# Substitutions in a minibinder against a bacterial MbtH domain protein

The starting design is a 78-residue minibinder that lays its β-sheet against a bacterial MbtH domain protein. All complexes described here are modeled, and every binding outcome is predicted from them rather than measured.

Target sequence: MNELVQRLSEGEHPVEASLRPEKTATALKESIDRGYVHIKFTDTRGGTDLGVRLDREASNFNEADFEHQTGKVQLVGNLTLNYVKVRCIADIDLATLEGKGYLEPVEA

Starting binder sequence: LEELVKALRQMDDVQNFVIELERYIVNFAIYKDEKGYIIDVTVYAKDKKGKKVGELEIPAKSKDEVIRVVLEILKALQ

Folding the sequences together gives this model.
């Protein structure tokens, strides 16, 4: 299994929502509404910016207040990283747009 | 490089590649939206303590165009 995938699958890692053009809760909400989010793992050399297909039914938005930029979200989604199918699980604080996350390899 | 091309032709879901070159680390996130394909590229310079030195979002209309763009970027940065 790819070493980066293995590393990010072991334990929890610091993450942030990777947003363009501005890092705001509004921009994150728009990404969530599109069903595609960017999650950056910040503890790798240079960072690892991942595009993630959001699984809305597995994600949790019950404690989110995007308008006031408070609360949190749990984002769950699917992607392939370096030929390995994985799920990404990230808990993001809306005030900072930072949190903790990890990958789970998926059996094909 | 042939594995990369094969993976891009399959495009089952969002494809992410983290590729280490001599001077750069390149992140590709490639996905399909309603208008075609989107290639999100982030470039980190190894010489500058892994500082982000570029980011691009490139639309493409076909898988062949996606492959061509990805290969051109890798050639330019190698």
């Amino acid at each position: 299994m790819n070493e980066l995938v293995q590393r990010l699958s072991e334990g929890e890692h610091p993450v942030e929502a990777s947003l363009r053009p501005e890092k705001t809760a509004t921009a994150l909400k728009e990404s969530i509404d599109r069903g595609y989010v960017h999650i950056k793992f910040t503890d790798t050399r240079g960072g690892t910016d991942l595009g993630v297909r959001l699984d809305r039914e597995a994600s949790n938005f019950n404690e989110a207040d995007f308008e006031h930029q408070t609360g949190k979200v749990q984002l769950v989604g699917n992607l392939t990283l370096n030929y390995v199918k994985v799920r990404c699980i990230a808990d993001i604080d809306l005030a900072t747009l930072e949190g903790k996350g990890y990958l789970e390899p998926v059996e094909a | 490089l042939e594995e990369l091309v094969k993976a891009l032709r399959q495009m089952d879901d969002v494809q992410n590649f983290v590729i280490e070159l001599e001077r750069y680390i390149v992140n590709f996130a490639i996905y399909k939206d309603e208008k075609g394909y989107i290639i999100d590229v982030t470039v980190y310079a190894k010489d500058k303590k892994g500082k982000k030195v570029g980011e691009l979002e490139i639309p493409a209309k076909s898988k062949d165009e996606v492959i061509r763009v990805v290969l051109e970027i890798l050639k330019a940065l190698q």

The binder's first strand and the loop before it form backbone hydrogen bonds with target Thr80 and Asn82, while its first helix rests on target Tyr83. The other strands face target Tyr36, His38, Arg20 and the loop bearing Arg45. Each step alters the parent, meaning the best design so far, and every substitution is in the binder.

## Step 1: E3K/Q15V/Y31F

Engineered into the parent, E3K/Q15V/Y31F is predicted to leave binding about the same. Lys3 in the first helix, Val15 in the first strand and Phe31 in the second keep their predecessors' contacts with target Tyr83, Thr80 and Tyr36, respectively. These contacts seem not to need the original polar groups. The substitutions are not retained.

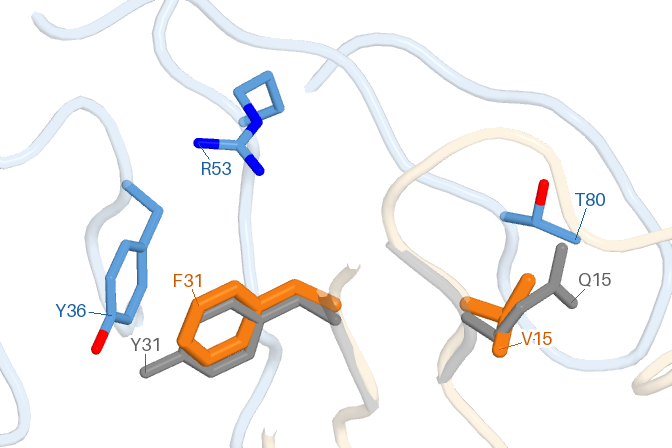
Y31F and Q15V beside target Tyr36, Arg53 and Thr80, with old side chains in gray, new ones in orange and target residues in blue. These views use one predicted model apiece and draw its polar contacts as dashes; the text goes by what most predictions agree on, which may be fewer bonds.

## Step 2: K32D

For predicted binding, K32D is essentially neutral. On the second strand, a backbone hydrogen bond from Lys32 to target Arg53 gives way to a salt bridge from Asp32. The exchange may be roughly even, and the parent stands.

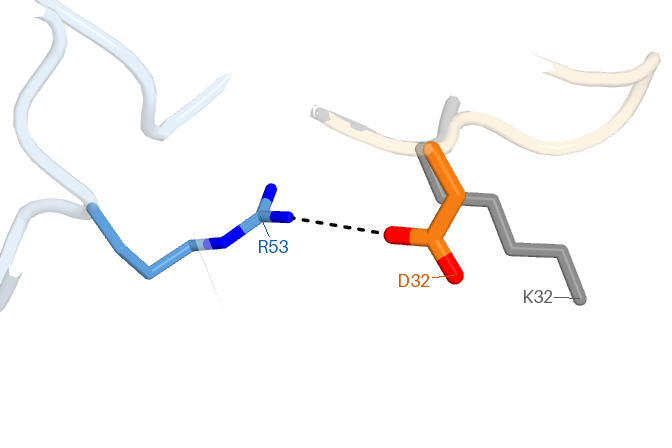
K32D beside target Arg53.

## Step 3: A7S/Y31A/Y44R

Judged against the parent, A7S/Y31A/Y44R confers improved predicted binding. On the third strand, Arg44 keeps the tyrosine's hydrogen bond to the backbone of target Gly46 and adds a salt bridge to target Asp49, although it approaches the target's positive Lys40. Binder Ser7 and Ala31 still touch target Tyr83 and Tyr36, and binder Glu57 gains a salt bridge to target Arg20. The new charge pairs may help, but no substitution can be credited alone. All three are carried forward.

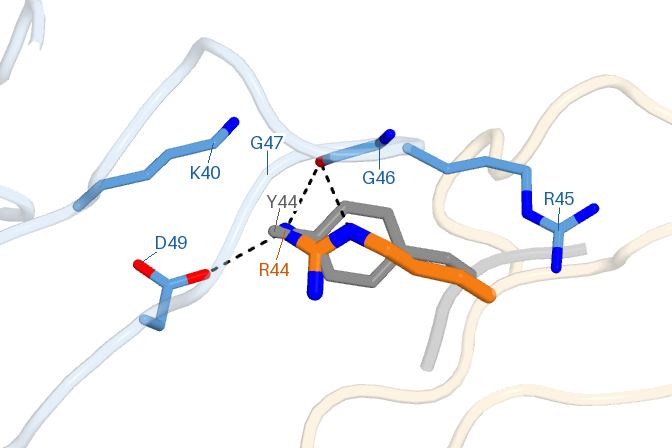
Y44R among target Lys40, Gly46 and Asp49.

## Step 4: N16I/K49Q

Introduced into this new parent, N16I/K49Q greatly loosens predicted binding. In the first strand, Ile16 retains the main-chain pairing and lies against target Leu50, Leu79 and Leu81, but cannot reproduce the asparagine's hydrogen bonds to the backbone of target Gly51 and Thr80. Binder loop position 49 only grazes the target before and after, so the lost amide is the likelier cause. The pair is discarded.

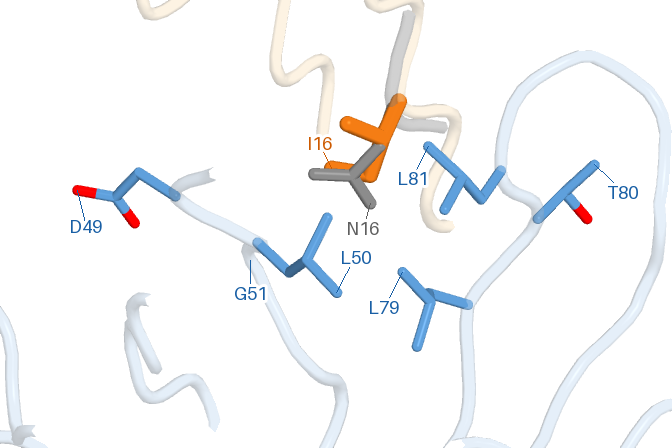
N16I among target Leu50, Gly51, Leu79, Thr80 and Leu81.

## Step 5: V14Y/A29Y/E57Y

For modeled binding, V14Y/A29Y/E57Y is strongly detrimental. Loop residue Tyr14 trades contact with target Gly51 for Val52, while Tyr29 on the second strand reaches target His38 and Gly51. On the fourth strand, Tyr57 forfeits the salt bridge to target Arg20. Binder Ala31 and Lys32 also lose contacts, suggesting that the added bulk displaces the sheet. None is kept.

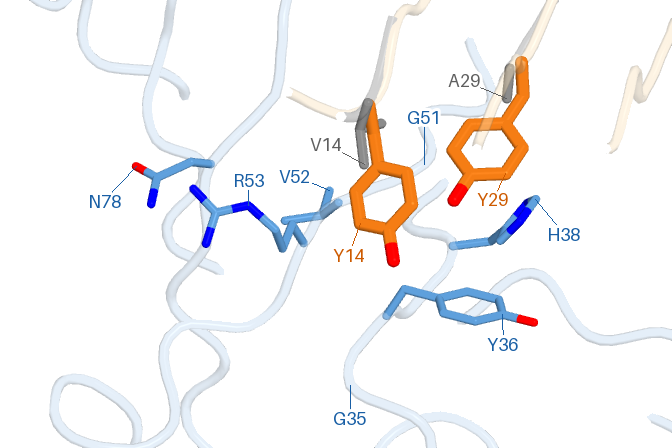
V14Y and A29Y near target Tyr36, His38, Gly51, Val52 and Arg53.

## Step 6: A31F

Compared with the parent, A31F confers diminished predicted binding. The ring extends beyond target Tyr36 to His38 and Gly51, but binder Val14 loses its contact with Tyr36, and binder Asn27 no longer nestles against target Asp49. A large residue here appears to gain contacts at its neighbors' expense, and Ala31 stays.

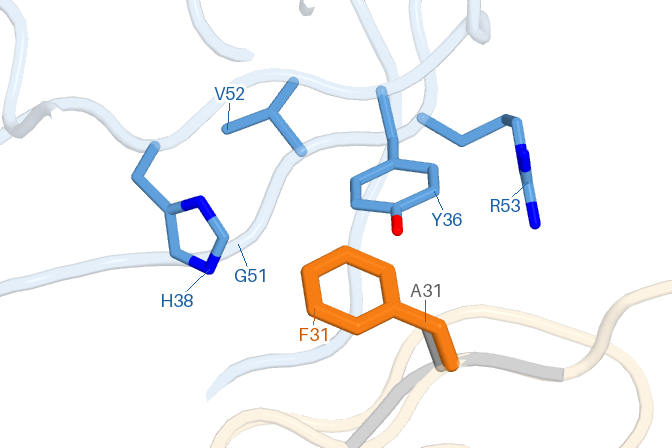
A31F beside target Tyr36, His38 and Gly51.

## Step 7: D13Q

Placed in the parent, D13Q is predicted to loosen binding. Asp13, in the loop before the first strand, lies against target Arg53 and forms a salt bridge with it, whereas Gln13 offers only a hydrogen bond. Losing the complementary charge probably explains the decline. The aspartate is retained.

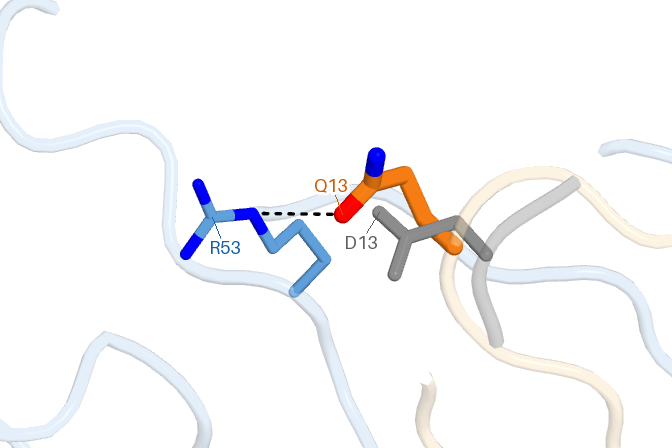
D13Q beside target Arg53.

## Step 8: K46A

For predicted binding, K46A is beneficial. Lys46 holds a positive charge on a binder loop close to target Arg45. Alanine makes no lasting target contact, but neighboring binder Asp47 gains a backbone hydrogen bond to that arginine. Relief of repulsion is the plausible reason, and Ala46 joins the parent.

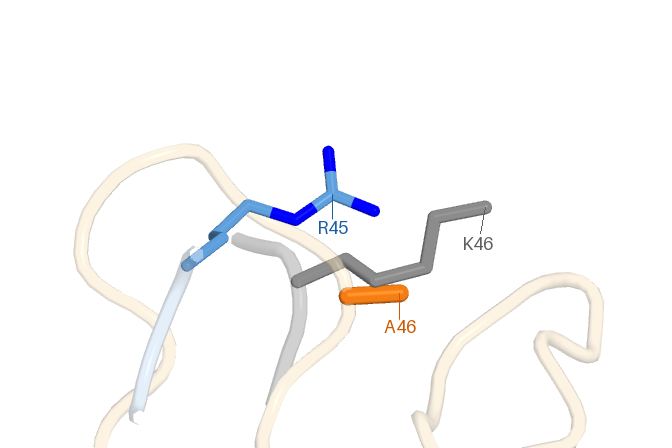
K46A beside target Arg45.

## Step 9: I30F/G50W

Judged against the parent, I30F/G50W confers weaker computed binding. Position 30 on the second strand only skims target Tyr36 with either side chain. Loop residue Trp50 settles against target Arg45, while the hydrogen bond from binder Asp47 disappears. Replacing a flexible glycine may distort this loop, although Phe30 could also contribute. Neither is adopted.

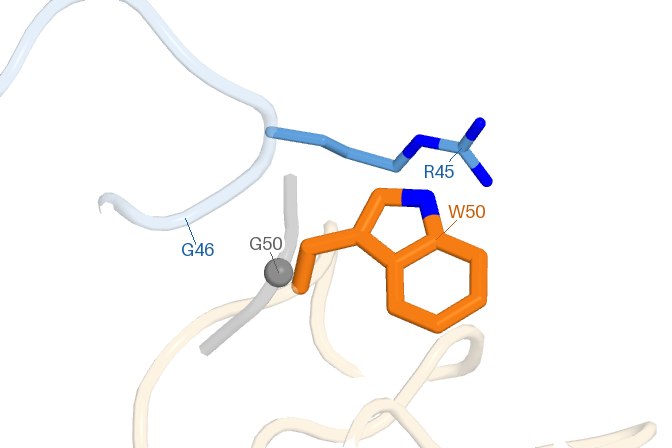
G50W beside target Arg45 and Gly46.

## Step 10: D13Q/V18Y/N27Y

Engineered into the parent, D13Q/V18Y/N27Y sharply loosens predicted binding. In the parent, Asp13 pairs with target Arg53, first-strand Val18 touches target Leu4, and second-strand Asn27 bonds to the backbone of target Asp49. The variant cannot be placed reliably on the target, so its contacts offer no explanation. D13Q is already unfavorable alone, and the tyrosines may add crowding. The parent is unchanged.

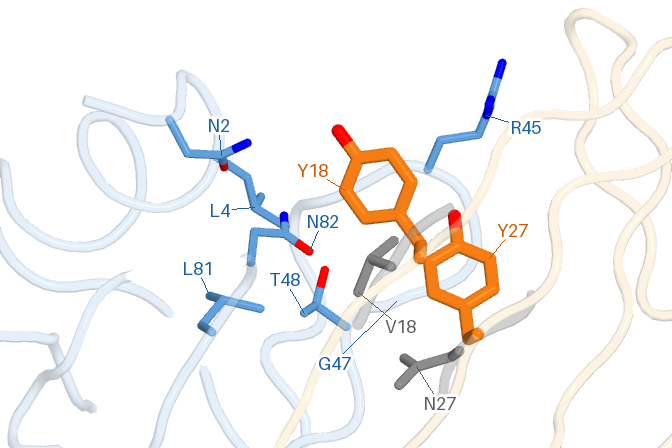
V18Y and N27Y with target Leu4, Arg45, Thr48 and Asn82.

## Step 11: T42V

For modeled binding, T42V is about neutral. Thr42 on the third strand has no persistent target partner, and the similarly sized valine merely brushes target Asp49. The position seems peripheral, and threonine remains.

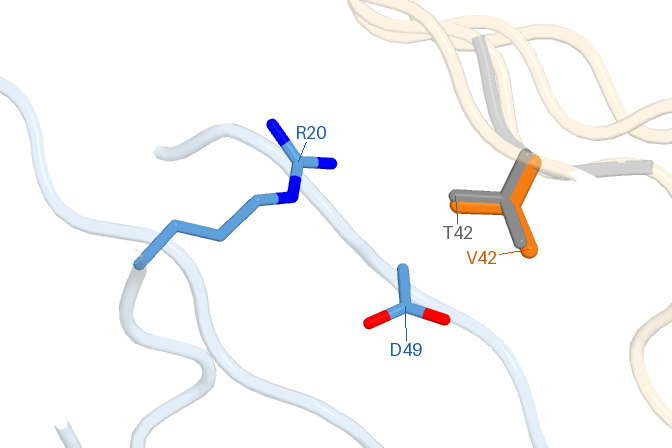
T42V near target Arg20 and Asp49.

## Step 12: E3R/V14P

Relative to the parent, E3R/V14P confers improved predicted binding. Arg3 rests on target Tyr83 as glutamate does. Pro14 keeps the backbone hydrogen bond to target Thr80 and the contacts with Tyr36 and Arg53, and it exchanges target Leu79 for Gly51. Binder Asp13 and Asn16 now meet Leu79 instead. Proline may stiffen the loop in a shape suited to strand pairing, but its effect is not separated from that of Arg3. Both are carried forward.

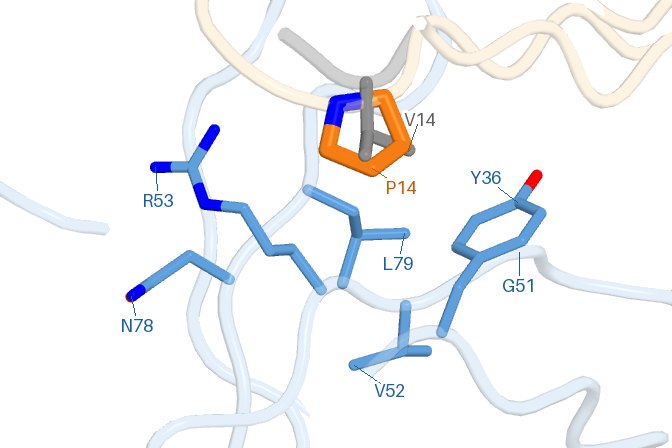
V14P among target Tyr36, Gly51, Arg53 and Leu79.

## Step 13: N27H

Introduced into the parent, N27H is expected to loosen binding. Asn27 lies against target Asp49 and hydrogen bonds to its backbone, whereas histidine makes only glancing contact with target Gly47, Thr48 and Asp49. The compact amide seems to fit better than a ring, and it is kept.

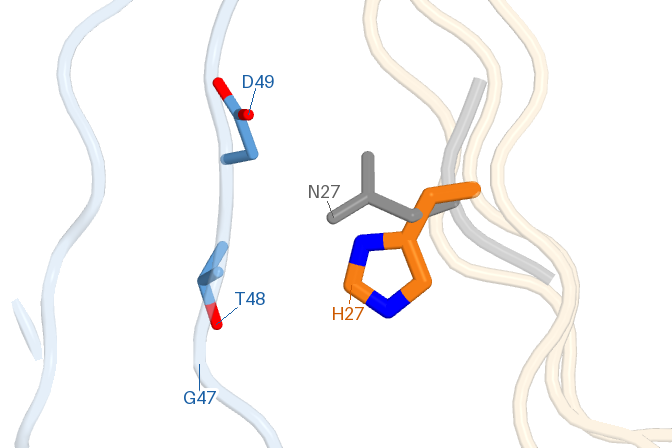
N27H beside target Gly47, Thr48 and Asp49.

## Step 14: N27H/L56F

For predicted binding, N27H/L56F is detrimental. Here His27 does preserve the hydrogen bond to target Asp49 and also reaches target Leu50, while fourth-strand position 56 remains at the fringe of target Arg20. These contacts do not explain the decline, and they suggest that a lost hydrogen bond is not the whole difficulty with histidine. The pair is set aside.

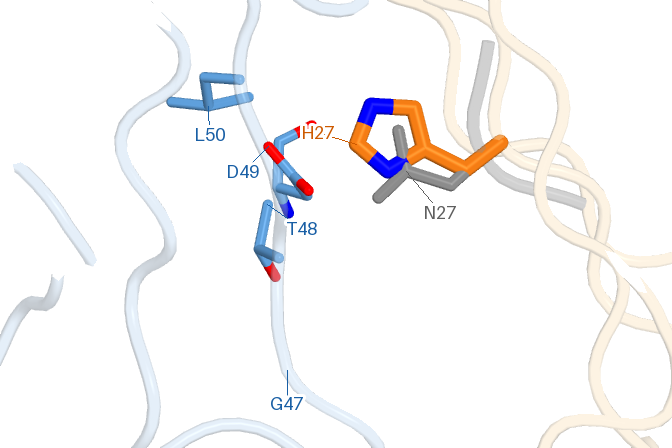
N27H alongside target Thr48, Asp49 and Leu50.

## Step 15: F17R/L56I

Judged against the parent, F17R/L56I confers little change in predicted binding. First-strand Arg17 takes over the phenylalanine's contact with target Tyr83, plausibly because arginine can also lie along an aromatic ring. Ile56 scarcely reaches target Arg20. Binder Asn16 loses its side-chain hydrogen bond to target Thr80 without evident net cost. The parent stands.

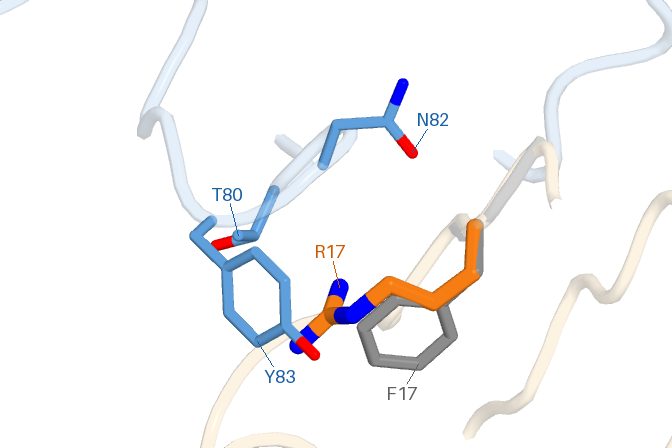
F17R near target Thr80, Asn82 and Tyr83.

## Step 16: I25W

Built into the parent, I25W loosens modeled binding. Both side chains lean from the second strand onto target Arg45, so the contacts leave the result unexplained. The indole may be too bulky, and Ile25 is retained.

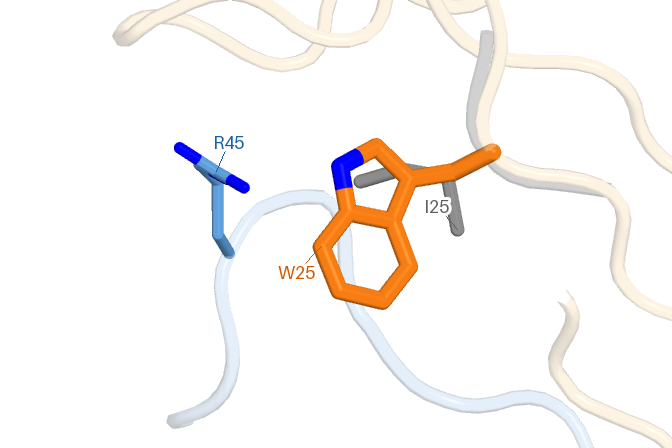
I25W beside target Arg45.

## The resulting design: E3R/A7S/V14P/Y31A/Y44R/K46A

The best design emerges from step 12 and includes the substitutions of steps 3 and 8. It is predicted to bind far better than the starting design, and its interface is modeled with confidence.

Final binder sequence: LERLVKSLRQMDDPQNFVIELERYIVNFAIAKDEKGYIIDVTVRAADKKGKKVGELEIPAKSKDEVIRVVLEILKALQ

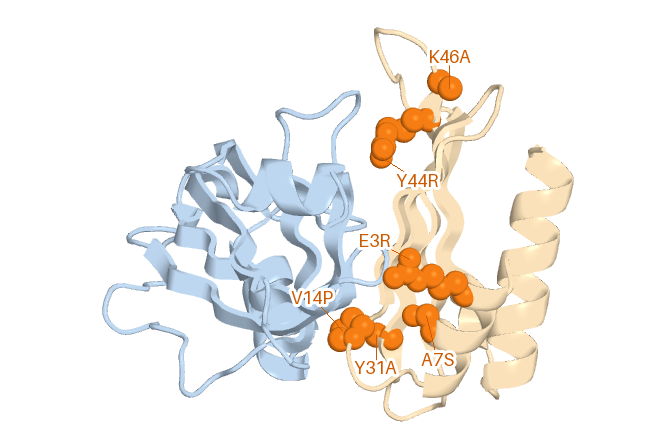
The final complex, with the target in pale blue, the binder in pale orange and side chains that differ from the start as orange spheres.

The predictions favor a binder whose residues 14 to 18 hydrogen bond through their backbone to target Thr80 and Asn82. Asparagine appears suited to position 16, where its amide reaches the target backbone among leucines, and to position 27, beside target Asp49. Proline at 14 is favorable together with Arg3. Aspartate is preferred to glutamine at 13, although in the final complex it touches target Leu79 and no longer pairs with Arg53. Binder positions 3, 7 and 17, around target Tyr83, accept varied side chains.

Around the target's arginines, the favored design is acidic: binder Asp40, Glu55 and Glu57 pair with Arg20, and binder Glu20 with Arg45. Alanine is preferred to lysine at nearby binder position 46. Binder Arg44 ends up bonded to the backbone of target Gly47, so its earlier salt bridge may be dispensable.

Finally, the predictions favor modest side chains on the second strand, namely Ile25, Asn27 and Ala31, where a larger ring at each position is unfavorable on its own. They argue against adding aromatic bulk across this face, giving up the amides that meet the target backbone, or placing a lysine beside target Arg45.